Mutating a nanobody against a DUF2769 protein

The target is a DUF2769 domain-containing protein from Pseudomonadota: MSEVARTKENLEHCRCMDCPSYTLGCKVKNMPGNVYKLMGDLNDVEHFEALYCAFEKSRCIEEDRGCLCEQCPVHAQYHLNREDYCLKTGGLTEPEAAEAYQNHIEQERLRH

The starting nanobody, numbered sequentially, is the first parent sequence: QVQLQESGGGLVQAGGSLRLSCAASGSLSGSYLSGWYRQAPGKEREFVAAIDSYGDTEYADSVKGRFTISRDNAKNTVYLQMNSLKPEDTAVYYCAVLLIRGGFRSYWGQGTQVTVSS

The predicted pose of the binder on its target:
């Protein structure tokens, strides 16, 4: 269970989209999927390409070009002490992150 | 609240050029992404070009080398210069602005038709 609530309020304060690591290529790629998921209940969403401290790590962001977590209101509100959530486990525990990675790999294998 | 007005669409022969404009009304402050998407009949809306607040640009592979996105900050206007147009570029072109802050707040124009005849 992620400590950070998956709410639209937290998305409004989220600094992930400002982050240098969130490249323009990833923004344009992720926009349609993120917009679609916002039409529903975020608690039913397992993968979202922002607010990574509440979700799993990114499937697009691959390089650390800087991190804004120490400047993020959500990070402060939840008293978080980790960084680079988009590149590491996101808000998942290590067992949860390992399971999410295996599910992603299996889905990619089934598509081919 | 941001409103977007596209202009510059129309009918053009293959090999020709068009310049689309997207004027934003309202206040755009902070970090944002401006871009163009297009949708042909029976197809999903697809990415064409974008420019961010740092001036970095991104293009779909199908338009690289032919289309150029630019911005005039004084006029709050984004342009798409489309050269060497092909019939497959025929679509409704939509201007979009994504505010980086504000929970994925996005604004879309109503679209402008571009038709490229052979």

Every structure and binding outcome here is a computational prediction, not a measurement.

What happens when the nanobody takes on L33I, A50F and L98V?

Result: Predicted binding is much weaker. In the parent sequence, L33 rests against target L24 and V28, A50 just reaches them, and L98 meets target M31. The mutant cannot be placed reliably, so crowding by the bulky phenylalanine is only a guess.

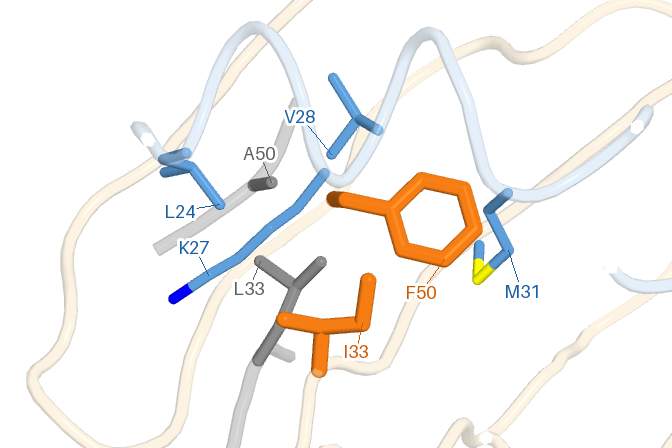
L33I and A50F near target L24, K27, V28 and M31, with old side chains gray, new ones orange and target residues blue. The close-ups each come from a single predicted structure, whose polar contacts are dashed; the text goes by what most predictions agree on, which may be fewer bonds.

How do D52I, E58W and S106F fare?

Result: They are expected to hurt. Binder E58 originally lies against target L24 and G25, while binder D52 and S106 are peripheral. Making all three hydrophobic leaves no dependable model of the complex to show why.

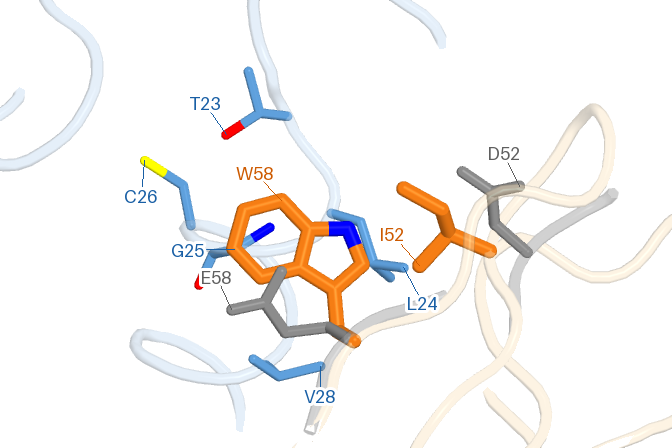
E58W and D52I, overlaid on the parent pose, near target L24, G25 and V28.

What does A50D do alone?

Result: It is predicted to impair binding severely. The new pose is uncertain, but the alanine sits beside target L24 and V28, hydrophobic neighbors that probably accommodate a larger, charged group poorly.

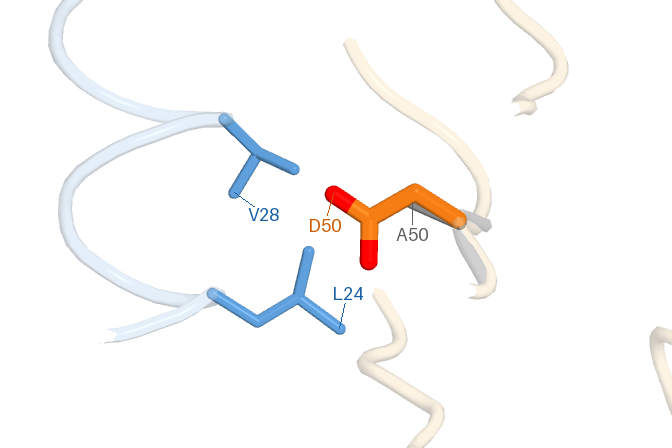
A50D, overlaid on the parent pose, beside target L24 and V28.

What about A50N, with R101T and F104H?

Result: This mutant is predicted to bind far more weakly, with no reliable pose. It removes binder R101, which forms a salt bridge with target D18, and binder F104, which covers a patch including target L11, M17 and L38. Any of the mutations could be responsible.

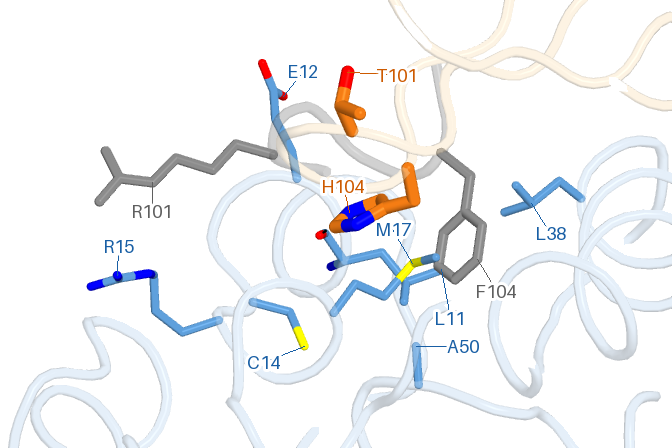
F104H and R101T near target L11, R15, M17 and L38.

How does the complex respond to L33F, T57V and G102A?

Result: Predicted binding is about the same, so the parent sequence stays. Binder F33 keeps target L24 and V28 and also reaches K27 and M31, while the other mutations remain marginal. The extra contact brings no evident net benefit.

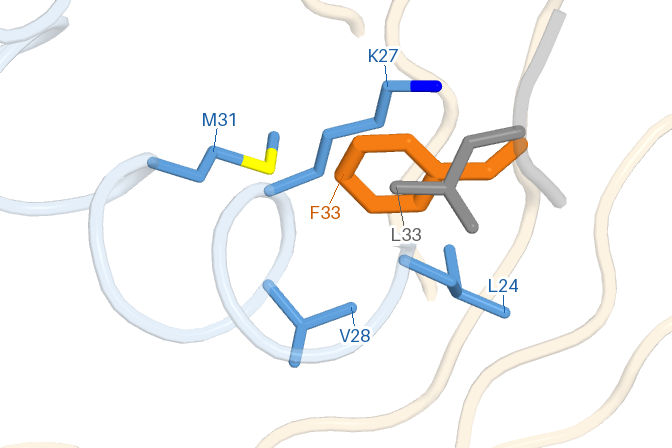
L33F beside target L24, K27, V28 and M31.

What is the effect of A50W?

Result: It is predicted to destabilize the complex greatly, leaving no trustworthy pose. Both aspartate and tryptophan fare badly alone here, suggesting that the space beside target L24 and V28 suits a small residue.

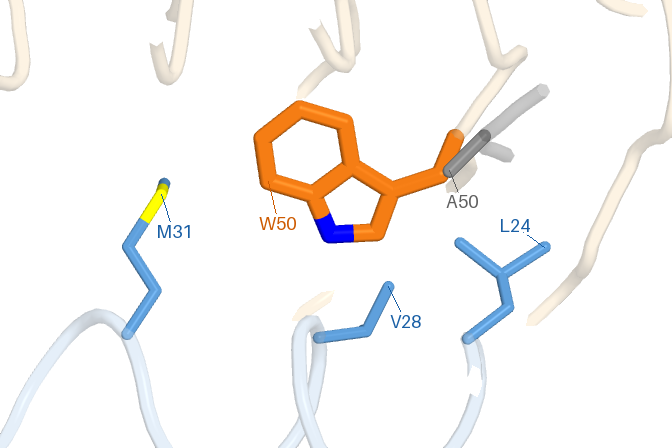
A50W beside target L24, V28 and M31.

What do L98Y, G103I and F104P do in the CDR3 loop?

Result: The mutant is predicted to bind more tightly and becomes the parent sequence. The tyrosine extends beyond target M31 to P32 and V35, and the isoleucine settles against target E12. Proline covers less than phenylalanine but retains target L11, N34 and L38, and may stiffen the loop. Elsewhere, binder S31 gains a hydrogen bond to target D18, while binder Y37 and W108 leave target M31. No single mutation can be credited.

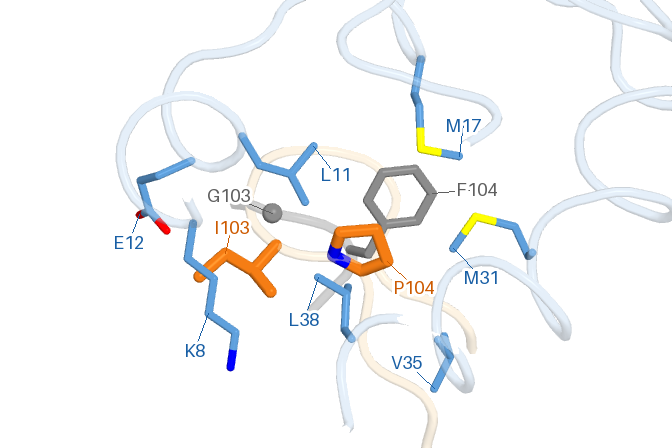
F104P and G103I near target L11, E12, M17 and L38.

Where do T57V, E58K and R101K lead?

Result: Predicted binding hardly changes, and they are not kept. Binder K58 touches target L24, G25 and V28 as glutamate did, so its charge may matter little. Binder K101 loses the salt bridge to target D18 but also escapes the like charge of target R15, perhaps an even trade.

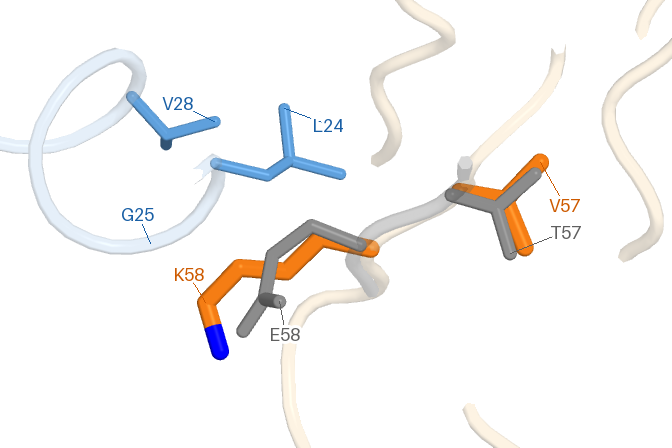
E58K and T57V near target L24, G25 and V28.

What follows from D56P, Y98R and I100Q?

Result: They are expected to hurt badly. Binder R98 loses target P32 and V35, and Q100 gives up isoleucine's hold on target M17, K27 and M31. Lost hydrophobic packing probably outweighs a new salt bridge from binder D52 to target K27.

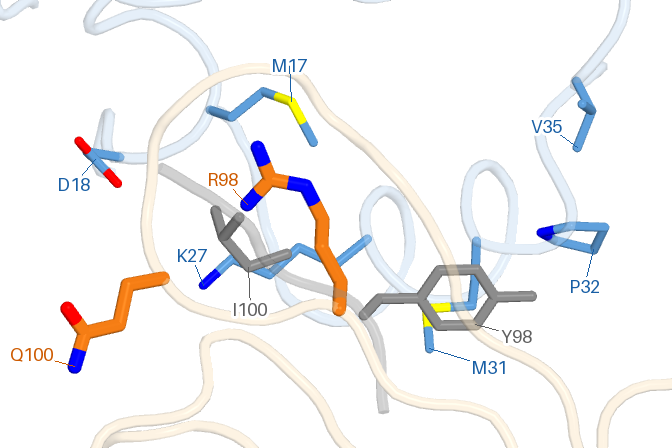
Y98R and I100Q near target M17, K27, M31, P32 and V35.

How about I100L, R101G and P104I?

Result: Predicted binding is weaker. Leucine preserves the contacts at binder position 100, but glycine cannot pair with target D18, and I104 trades target L11 and N34 for M17. Adding glycine while removing proline may also loosen the loop.

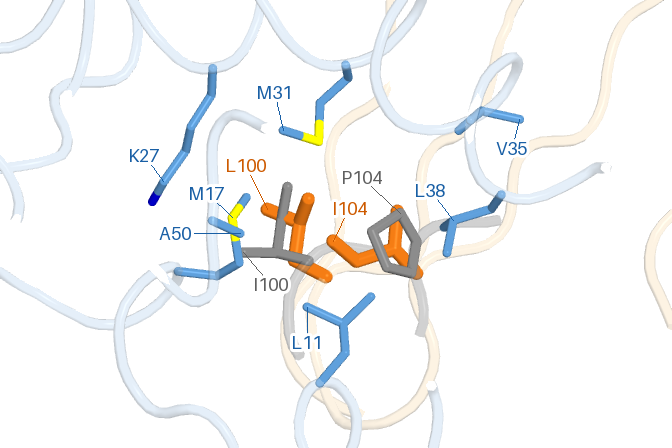
P104I and I100L near target L11, M17, M31 and L38.

What changes with L33N, L99M and S106K?

Result: The mutations are predicted to impair binding. Binder N33 keeps target L24 but loses K27 and V28, while binder positions 99 and 106 lose their already faint contacts. Asparagine may be too small and polar for this surface.

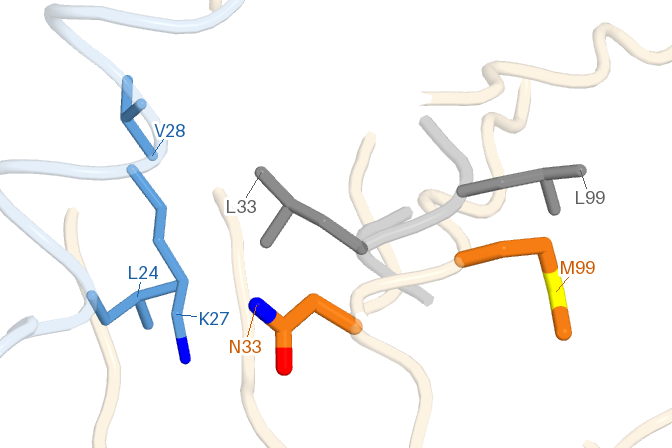
L33N and L99M with target L24, K27 and V28.

What if CDR3 receives R101S, G102D and P104A?

Result: The mutant is predicted to bind much more weakly. The salt bridge to target D18 disappears, and alanine loses proline's contacts with target L11, N34 and L38. Binder D102 also puts a negative charge near target E12, where repulsion is likely.

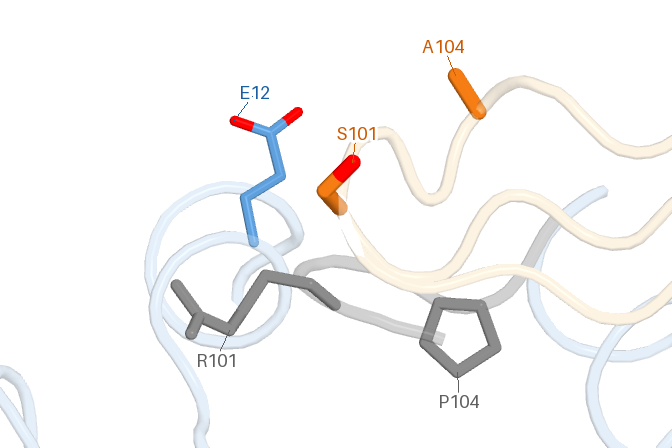
P104A and R101S near target E12, with the parent overlaid on the mutant pose.

Does S31N make a difference?

Result: Predicted binding is essentially unchanged, and serine stays. Either small polar side chain makes a hydrogen bond to target D18.

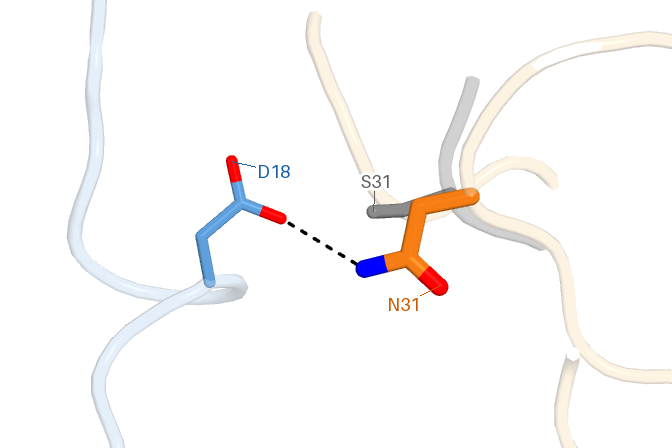
S31N beside target D18.

And L33H alone?

Result: It is predicted to stabilize the complex and joins the parent sequence. Histidine keeps target L24 and K27 and exchanges V28 for M31, which binder P104 now reaches too. A compact, polar ring may suit this mix of lysine and hydrophobic residues. Reach alone is an unlikely explanation, since the earlier phenylalanine mutant also touches target M31.

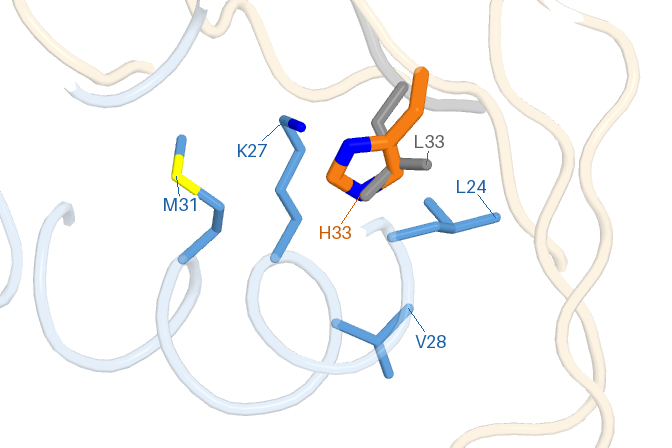
L33H beside target L24, K27, V28 and M31.

What comes of D52H, Y98F and R101K?

Result: Predicted binding is far weaker. Binder H52 still meets target L24, but F98 loses target V35, and both K101 and S31 lack the former links to target D18. R101K is tolerated in an earlier mutant, which tentatively points to the other mutations or the combination.

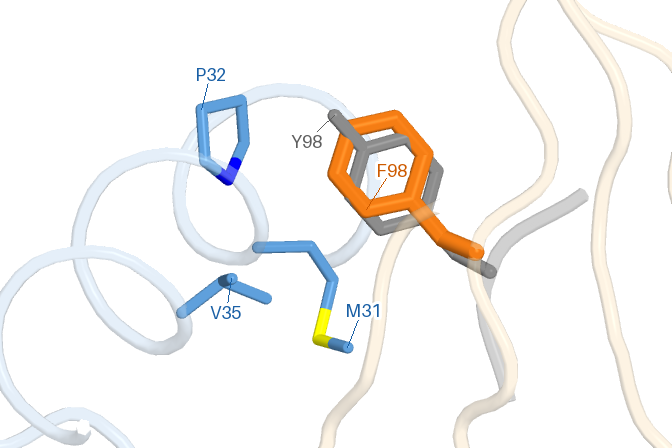
Y98F beside target M31, P32 and V35.

How does a mutant with H33I, Y98G and P104F behave?

Result: It is predicted to bind much more weakly, and the nanobody shifts on the target. Binder I33 loses target M31, glycine leaves almost none of tyrosine's packing, and F104 retains only target L38. The original phenylalanine does not recover its broad footprint in this setting.

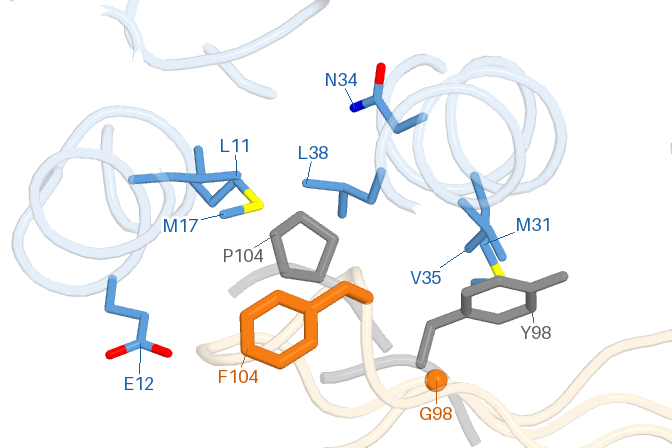
P104F and Y98G near target L11, M17, M31, V35 and L38.

What do I51Y, D52Y and Y98M bring?

Result: They are predicted to destabilize the complex sharply. They add bulk near target L24 and remove the ring covering target M31, P32 and V35. Without a credible pose, the cause remains open.

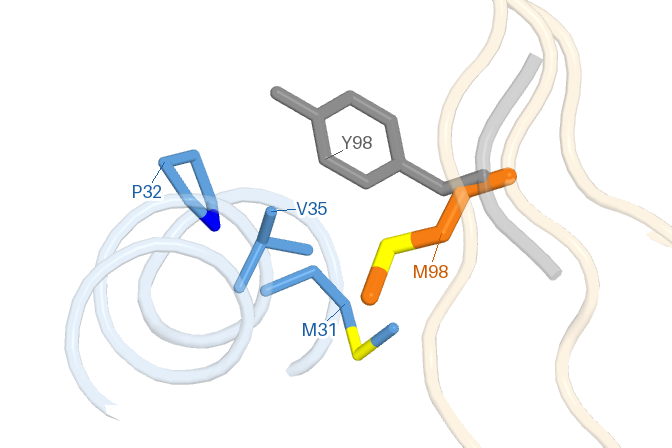
Y98M, overlaid on the parent pose, beside target M31, P32 and V35.

What happens when S31N comes with D56R and R105I?

Result: The combination is predicted to improve binding and becomes the parent sequence. Binder N31 now forms hydrogen bonds with target D18, K27 and the backbone of M17. Binder I103 gains target L11, P104 gains target V35, and R101 moves clear of target R15. Binder R56 only grazes the target and I105 has no lasting contact, yet S31N alone is neutral in an earlier parent sequence, so they may act indirectly.

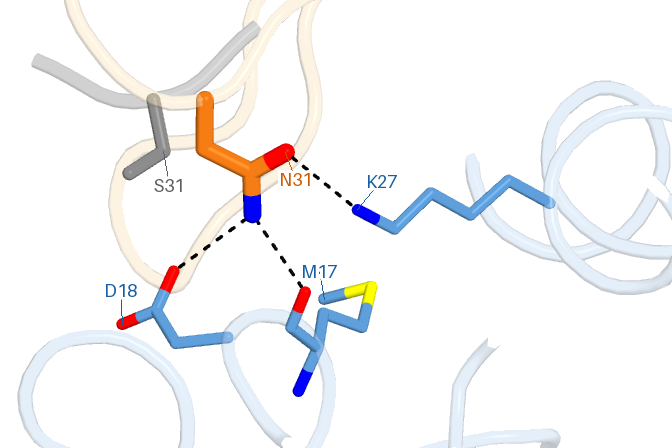
S31N beside target M17, D18 and K27.

What does Y98R do by itself?

Result: Predicted binding is much weaker, and the mutant has no reliable pose. A flexible, charged arginine is probably a poor substitute for a ring against the hydrophobic target residues M31, P32 and V35.

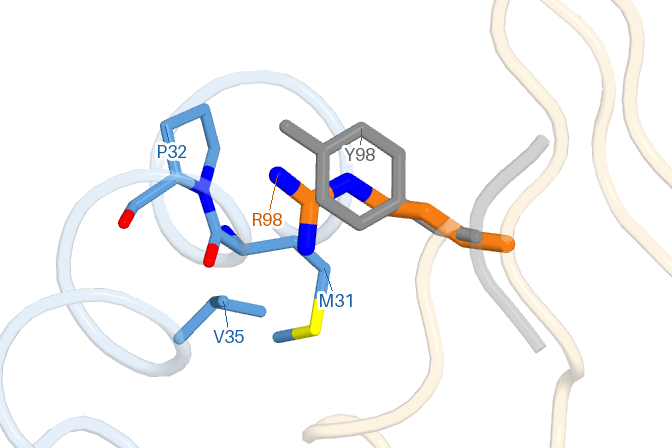
Y98R, overlaid on the parent pose, beside target M31, P32 and V35.

The best design carries S31N, L33H, D56R, L98Y, G103I, F104P and R105I, and is predicted to bind far more tightly than the starting nanobody: QVQLQESGGGLVQAGGSLRLSCAASGSLSGNYHSGWYRQAPGKEREFVAAIDSYGRTEYADSVKGRFTISRDNAKNTVYLQMNSLKPEDTAVYYCAVYLIRGIPISYWGQGTQVTVSS

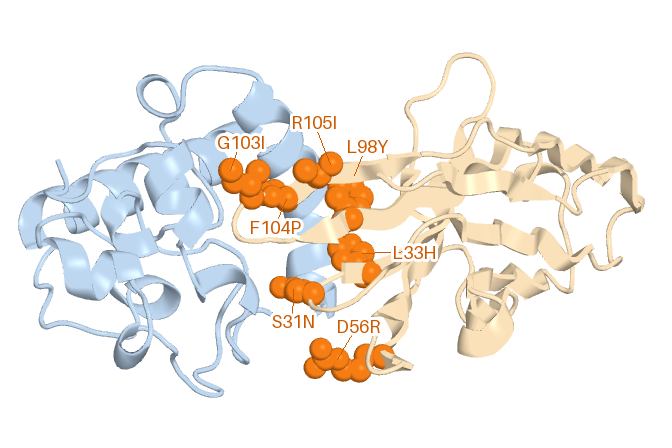
The final complex, with the target pale blue, the nanobody pale orange and the mutated side chains as orange spheres.

The predictions favor a binder that covers the target's hydrophobic helical surface. In CDR3, that means tyrosine at 98 against target M31, P32 and V35, an aliphatic residue at 100 against target M17 and M31, isoleucine at 103 along target K8, L11 and E12, and proline at 104 against target M17, M31, V35 and L38. Of these positions, only 98 is tested alone. In CDR1, they favor histidine at 33 against target L24, K27 and M31, and a small hydrogen-bonding residue at 31 facing target D18. Binder F47, D52 and E58 complete the interface around target L24, G25 and V28.

The predictions argue against enlarging binder A50 or replacing Y98. Less directly, they also disfavor a polar residue at binder position 100, shrinking P104 to alanine, and placing negative charge beside target E12.